# Designing a minibinder against an Rrf2 family transcriptional regulator

The target is a bacterial Rrf2 family transcriptional regulator.

Target sequence: MKLSTRGRYALRAMIDLAQNQYNNLQPISLRDISLRQDISLQYLEQLFNKLKKADLVKSTRGAGGGYLLAKEAERINAGNIIRAVEGPIVLVDCILAGKKINKDSPKRCKKIEDCTIRVLLEEVTQRINQTLDAVSLKDLCKIAQKIKEGQKDER

Starting binder: GASPAVRALLRRMAPAILEVMRRFGLRGRPRLAAEILRRVLGDDDGEYAEEVEEIIREVARELRQ

All structures here are modelled, and every verdict on binding is computed from those models, not measured.

1. The first mutant is M13Y/D43E, with one change in the middle of binder helix 1 and one in a loop. It is strongly disfavored by the calculation, so the starting design remains the running best. There, M13 rests against target I128, T131 and L132, while D43 has no steady target contact. The mutant has no trustworthy predicted placement, so its contacts cannot explain the result. Tyrosine's bulk and polar hydroxyl may suit this oily site poorly, but the pairing leaves that untested.

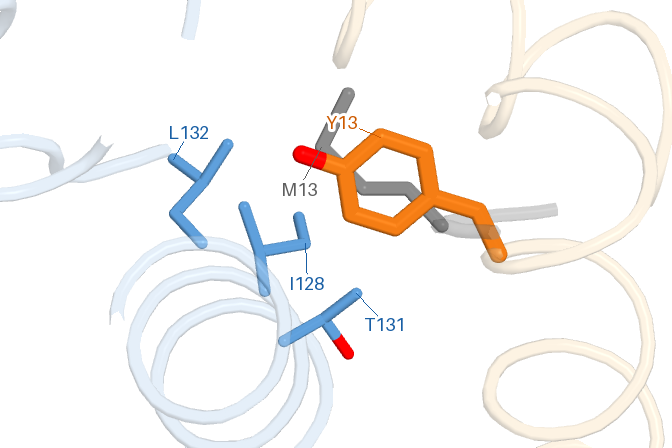
M13Y beside target I128, T131 and L132, with the old side chain in gray, the new one in orange and the target's residues in blue. Here and below, any dashes link polar atoms that lie close in one sampled model; only those that persist from model to model count as bonds in the text.

2. The next mutant, L9Q/V40I/L41M/Y48L, alters helix 1, helix 2 and a loop. The calculation strongly disfavors it, and none of the changes is kept. In the running best, L9 sits among target L11, A78, L132, V135 and L140; V40 covers L91 and I128; L41 grazes S4; and Y48 hydrogen-bonds to R8. No reliable pose shows what replaces these contacts. Polar glutamine in L9's oily surroundings is a plausible cost, though four changes came together.

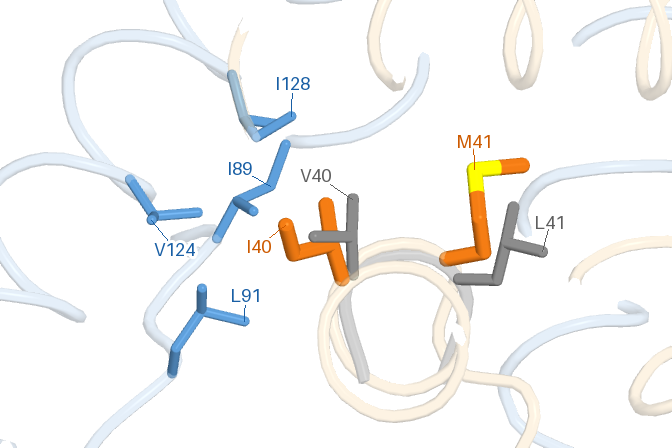
V40I and L41M, laid onto the earlier design's pose, near target I89, L91, V124 and I128.

3. R39→V, on helix 2, is tried alone. This mutant is disfavored by the calculation, and R39 stays. The arginine only brushes target L91, whereas the valine settles against target I95. On paper that looks like a gain in oily contact, so the listed contacts do not explain the loss.

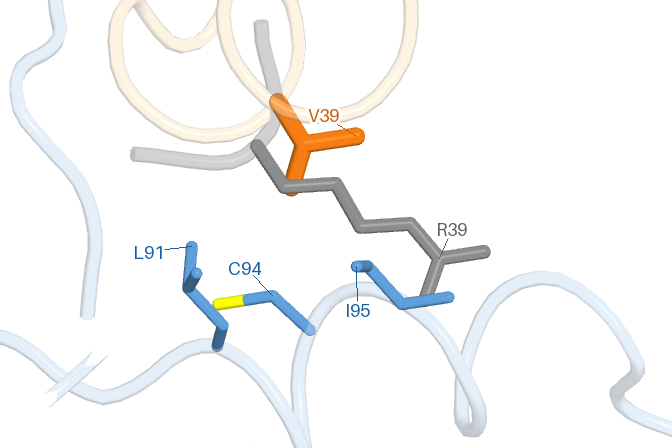
R39V near target L91, C94 and I95.

4. A16→N changes a small residue on helix 1. On its own it is strongly disfavored by the calculation, and the running best is unchanged. A16 lightly touches target R127 and T131; the mutant yields no dependable pose to compare. One inference is that asparagine is too large or too polar for a place that alanine fits.

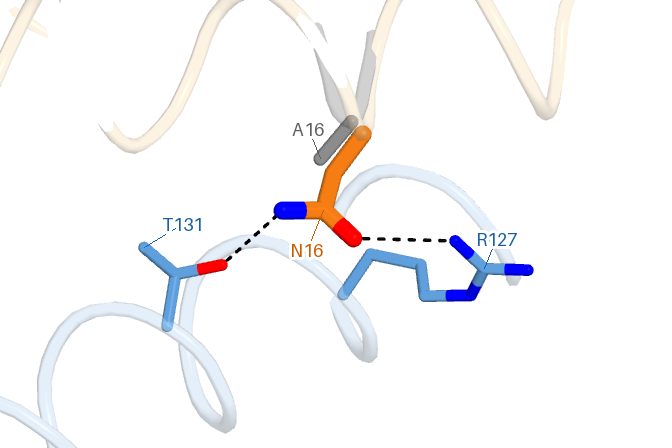
A16N near target R127 and T131.

5. A2→N lies in the loop leading into helix 1. The calculation favors this mutant, which becomes the running best, so N2 is carried forward. A2 had no steady target contact, while N2 makes slight contact with target R8. A polar side chain may sit more comfortably than alanine beside that charged residue, but so light a touch is thin evidence.

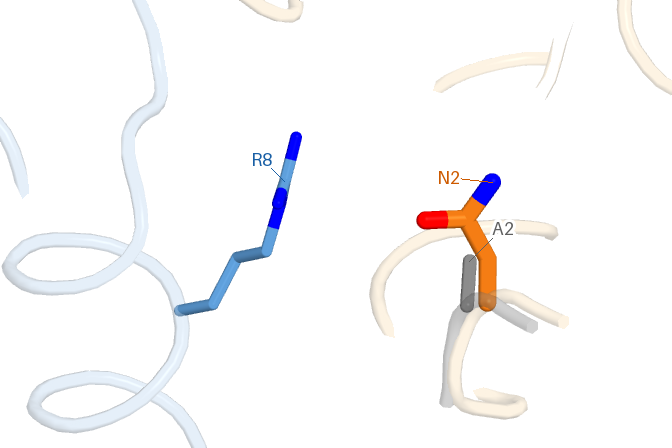
A2N near target R8.

6. V6→I adds a little bulk near the start of helix 1. The calculation is indifferent: the mutant comes out about level with the running best, and V6 is kept. V6 lies against target R8, and I6 reaches L11 as well. The extra oily contact apparently buys nothing noticeable.

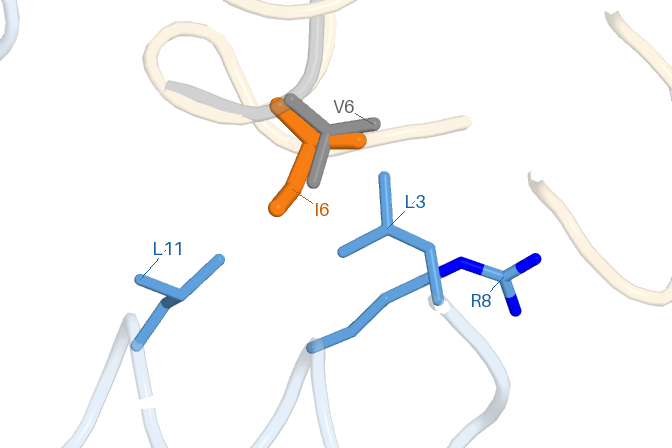
V6I near target L3, R8 and L11.

7. R12→Q, also on helix 1, replaces a long, charged side chain with a shorter, neutral one. It is disfavored by the calculation, and R12 remains. The arginine lies along target V135; the glutamine manages only light contact with T131 and V135. The shorter side chain probably covers this surface less well.

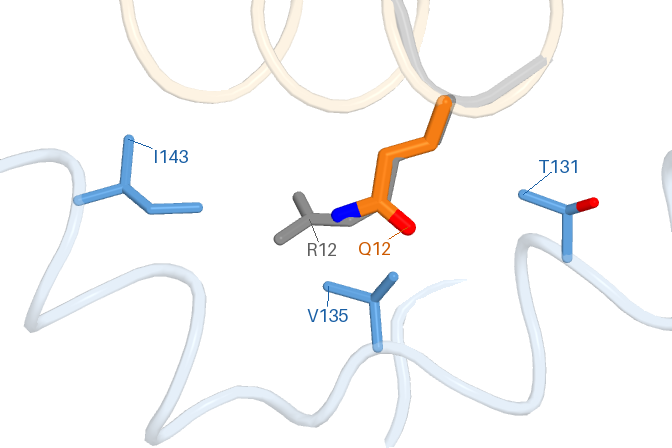
R12Q near target T131, V135 and I143.

8. The mutant L9E/E19D/F24L/V40L combines three changes on helix 1 with one on helix 2. It is strongly disfavored by the calculation, and all four are dropped. In the running best, L9 nestles against target A78, L132, V135 and L140, E19 touches R127, F24 covers V119, L120 and E123, and V40 meets L91 and I128 while its backbone bonds to that of L3. The mutant has no reliable pose. A negative charge at position 9, amid oily target residues, is a likely burden, but its share cannot be separated.

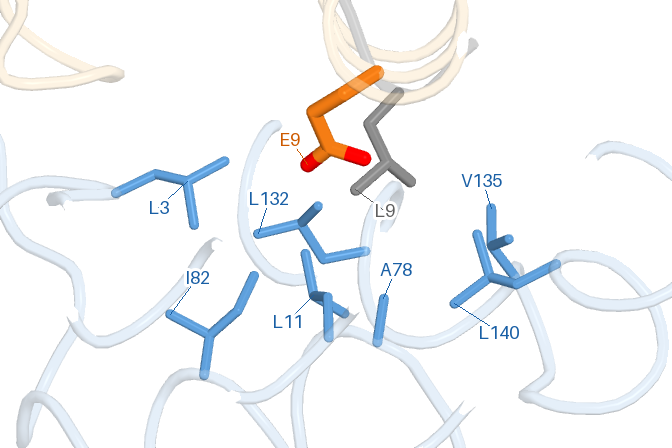
L9E, laid onto the earlier design's pose, near target L3, L11, A78, I82, L132, V135 and L140.

9. G1S/S3E/R23E/R39M spans the binder's first residues, the far part of helix 1, and helix 2. This mutant is favored by the calculation, and all four changes join the running best. S1 now touches target R12, R36 and Q37, and E3 forms salt bridges with R8 and R12. E23 trades R23's salt bridge with target E123 for one with R127, though it now sits near E123's like charge. M39 rests on I95 where R39 had met L91. The unchanged N2 gains a side-chain hydrogen bond to the backbone of target R12, while A8 loses I143. E3's negative charge suits the target's arginines, but the credit is shared.

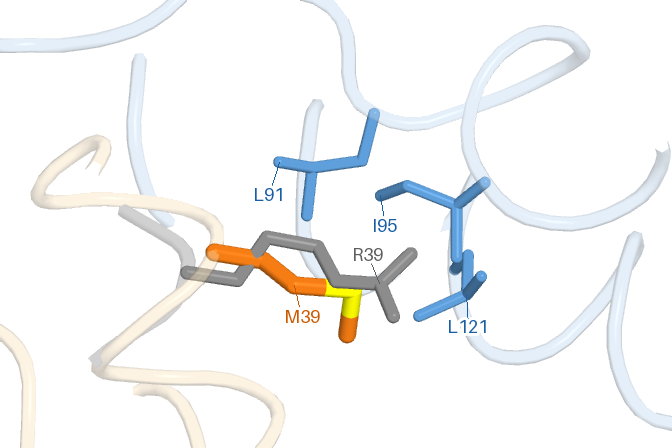
R39M near target L91, I95 and L121.

10. V6→I returns, now on the new running best. This time the mutant is disfavored by the calculation, and V6 stays. Both side chains lie against target R8, L11 and R12. Elsewhere, A16 gains contact with R127 and L9 loses L140. The contacts at position 6 offer no explanation; across both tests, the larger side chain simply brings no predicted benefit.

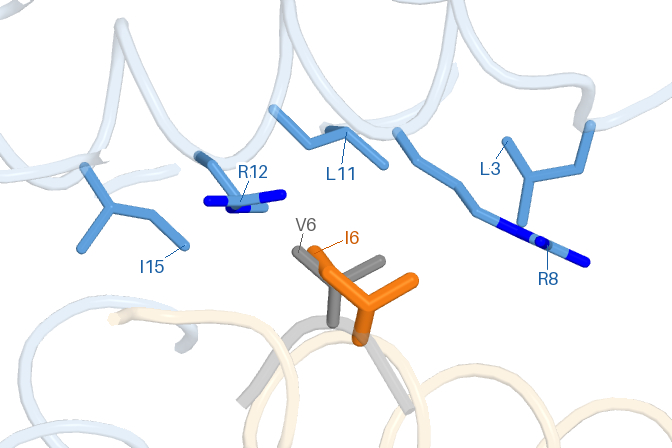
V6I near target L3, R8, L11, R12 and I15.

11. S1→G reverses one of the changes from trial 9. It is disfavored by the calculation, so S1 is retained, and serine now has support of its own. S1 lightly touches target R12, R36 and Q37, whereas G1 reaches only R36 and Q37, and V6 also loses its contact with R12. Glycine, having no side chain, probably offers this polar patch too little.

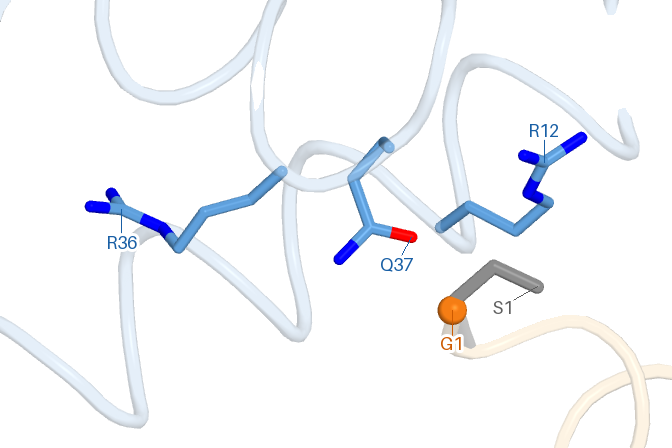
S1G near target R12, R36 and Q37.

12. V6G/M21Y/F24I/L41Y makes three changes on helix 1 and one on helix 2. The calculation strongly disfavors the mutant, and the running best stands. Before the changes, V6 lies against target R8, L11 and R12, M21 brushes L120, F24 covers V119, L120 and E123, and L41 skims K2, L3 and S4. No dependable pose follows. Glycine at 6 and isoleucine at 24 both remove bulk from contact sites, a possible but unseparated cause.

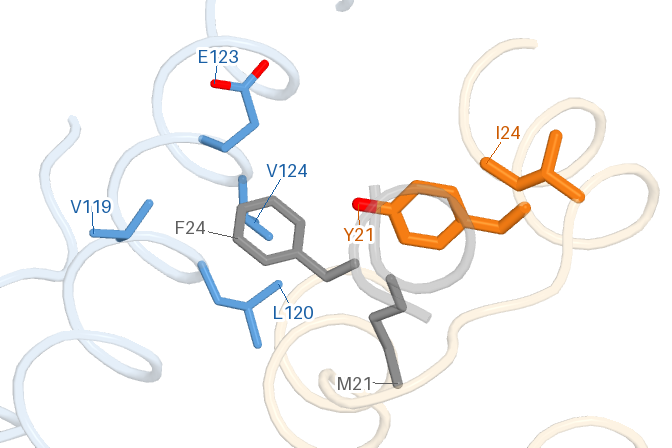
M21Y and F24I, laid onto the earlier design's pose, near target V119, L120, E123 and V124.

13. M39→Q tests helix 2 with a single polar replacement. The mutant is disfavored by the calculation, leaving M39 in place. M39 rests on target I95, but Q39 only grazes L91. Elsewhere, E51 gains a salt bridge with R8, while V40 loses its backbone bond to L3. Glutamine's polarity is probably a poorer match for these oily target residues.

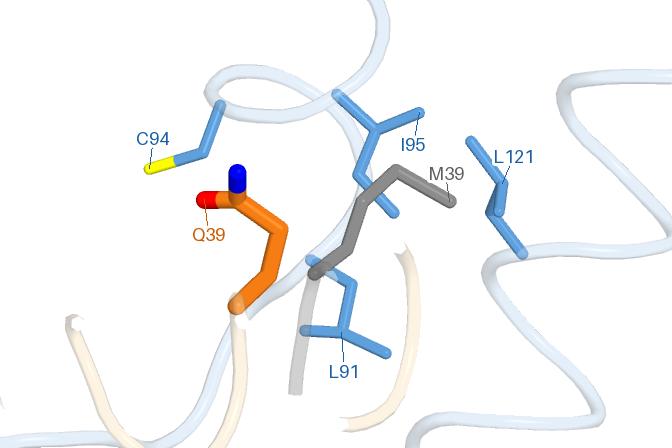
M39Q near target L91, C94, I95 and L121.

14. F24Y/L41T pairs a change near the end of helix 1 with one on helix 2. It is strongly disfavored by the calculation, and neither change is kept. Y24 still lies against target V119 and L120 but loses E123. T41, like L41, makes only light contact, now with L3, S4 and R8. Tyrosine's added hydroxyl may be unwelcome beside V119 and L120, yet the modest contact changes do not account for so large a drop.

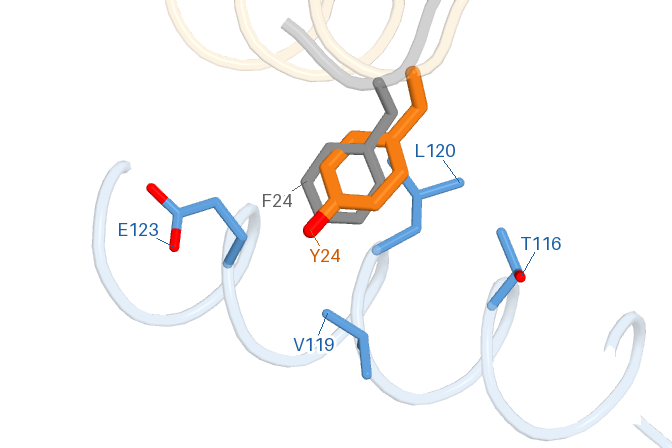
F24Y near target T116, V119, L120 and E123.

15. E23→R reverses another change from trial 9, on helix 1. This mutant is disfavored by the calculation, which supports keeping E23. E23 forms a salt bridge with target R127 and sits near E123; R23 does the opposite, bridging to E123 beside R127. Since each has one attraction and one like-charge neighbor, charge alone does not settle the matter. V20's lost contact with R127 may contribute.

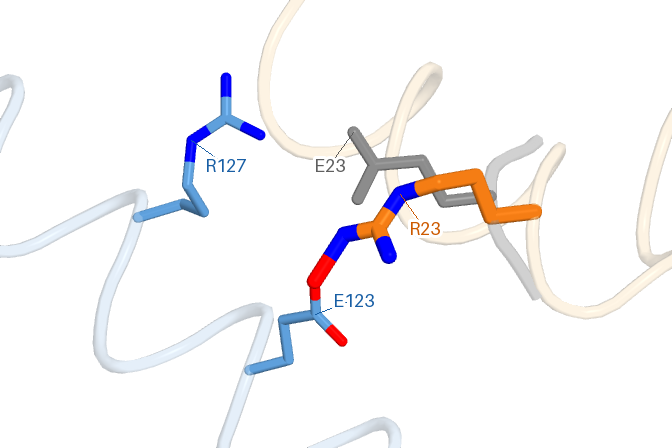
E23R near target E123 and R127, with the old binder laid onto the new pose.

16. A8P/I17L alters two helix 1 positions. The calculation strongly disfavors the pair, and the running best is unchanged. P8 presses more firmly than A8 against target I143, while L17 shifts from I128 to V124. Meanwhile, N2 loses its hydrogen bond to the backbone of R12 and its contact with I15. That loss may be part of the cost, but which change causes it is unresolved.

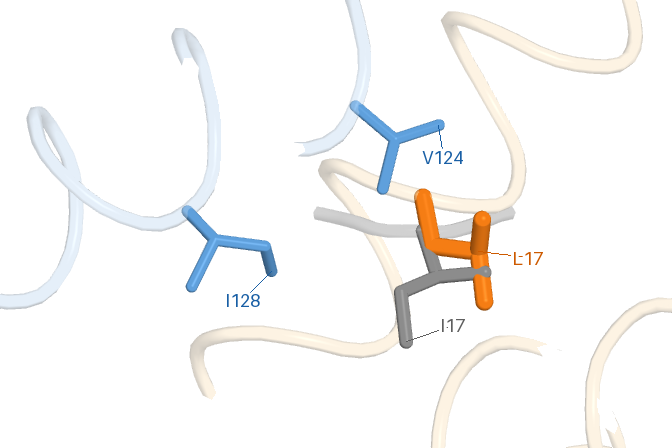
I17L near target V124 and I128.

17. M13L/A49R joins a helix 1 change to one on helix 3. The mutant is favored by the calculation and becomes the running best, carrying both changes forward. L13 keeps M13's contacts with target I128 and L132 and adds T131; L26 also comes to rest on L120. Neither A49 nor R49 has a steady target contact. Leucine's compact, oily side chain suits its site, so it may be the larger contributor, though the two were not tested apart.

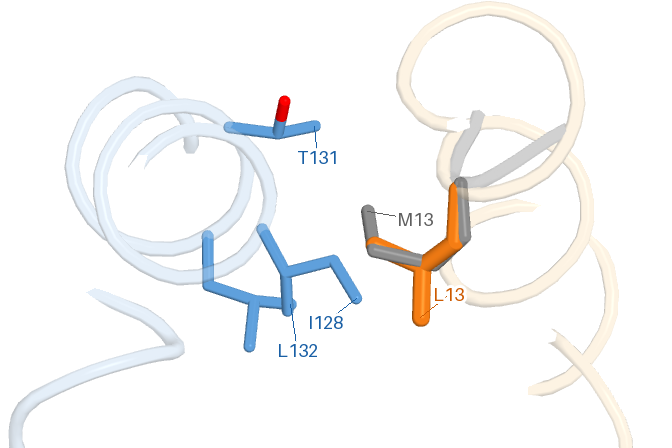
M13L near target I128, T131 and L132.

18. N2→R places a long, positively charged side chain in the opening loop. Alone, it is strongly disfavored by the calculation, and N2 is kept. N2's side chain hydrogen-bonds to the backbone of target R12, its own backbone bonds to Q37, and it lies against R12, I15 and Q37. R2 keeps no steady target contact, and V6 loses L11 and R12. Repulsion from target R8 and R12 is a reasonable inference.

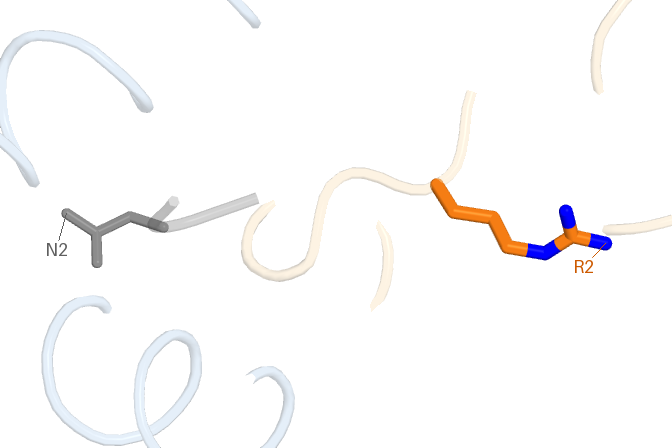
N2R, with the old binder laid onto the new pose and no target residue close enough to be drawn.

19. L10E/A16R/I17L/E23L changes four positions along helix 1. It is strongly disfavored by the calculation, and the running best stays. E10 gives up target R8 but meets M1, K2 and L3, with a side-chain hydrogen bond to L3's backbone. L17 keeps I128 and adds M1 and V124. R16, however, sits near the like charge of R127, and L23 loses E23's salt bridge with that same residue. These charge effects are plausible costs, but the contributions cannot be divided.

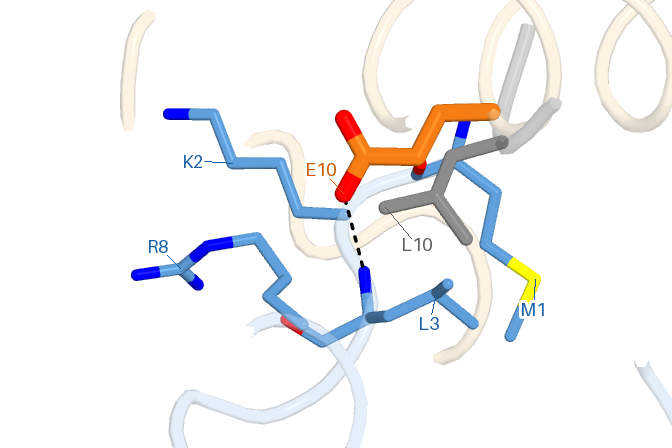
L10E near target M1, K2, L3 and R8.

The overall best is therefore the mutant from trial 17, strongly favored over the starting design by the calculation. It carries G1S, A2N, S3E, M13L, R23E, R39M and A49R.

Final binder: SNEPAVRALLRRLAPAILEVMREFGLRGRPRLAAEILRMVLGDDDGEYREEVEEIIREVARELRQ

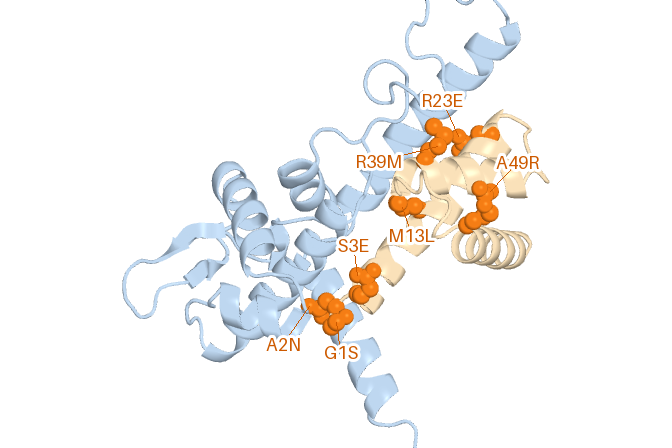
The whole final complex, with the target in pale blue, the binder in pale orange, and the side chains that differ from the start as orange spheres.

**What this target wants from a binder**

The predictions favor an oily face on helix 1, where V6, L9, L13, I17, V20 and F24 meet the target, supported by I36, M39 and V40 on helix 2. Valine suffices at 6, since isoleucine never helps. At 39, methionine is preferred to glutamine. Replacements at 9, 17, 24 and 40 all fare badly, but always in company, so keeping L9, I17, F24 and V40 is prudent rather than proven.

Around target R8, R12 and Q37, the binder's first residues should be small and polar or negatively charged. S1 and N2 have support from single changes; E3 has a sensible charge match but was never tested alone. Farther along helix 1, E23 is preferred to arginine, and R12 to glutamine.

What to avoid is positive charge at 2 and asparagine at 16, where alanine fits. Arginine at 16 also looks risky beside target R127, though it was tried only in a group. R49 makes no steady target contact, so its value remains open.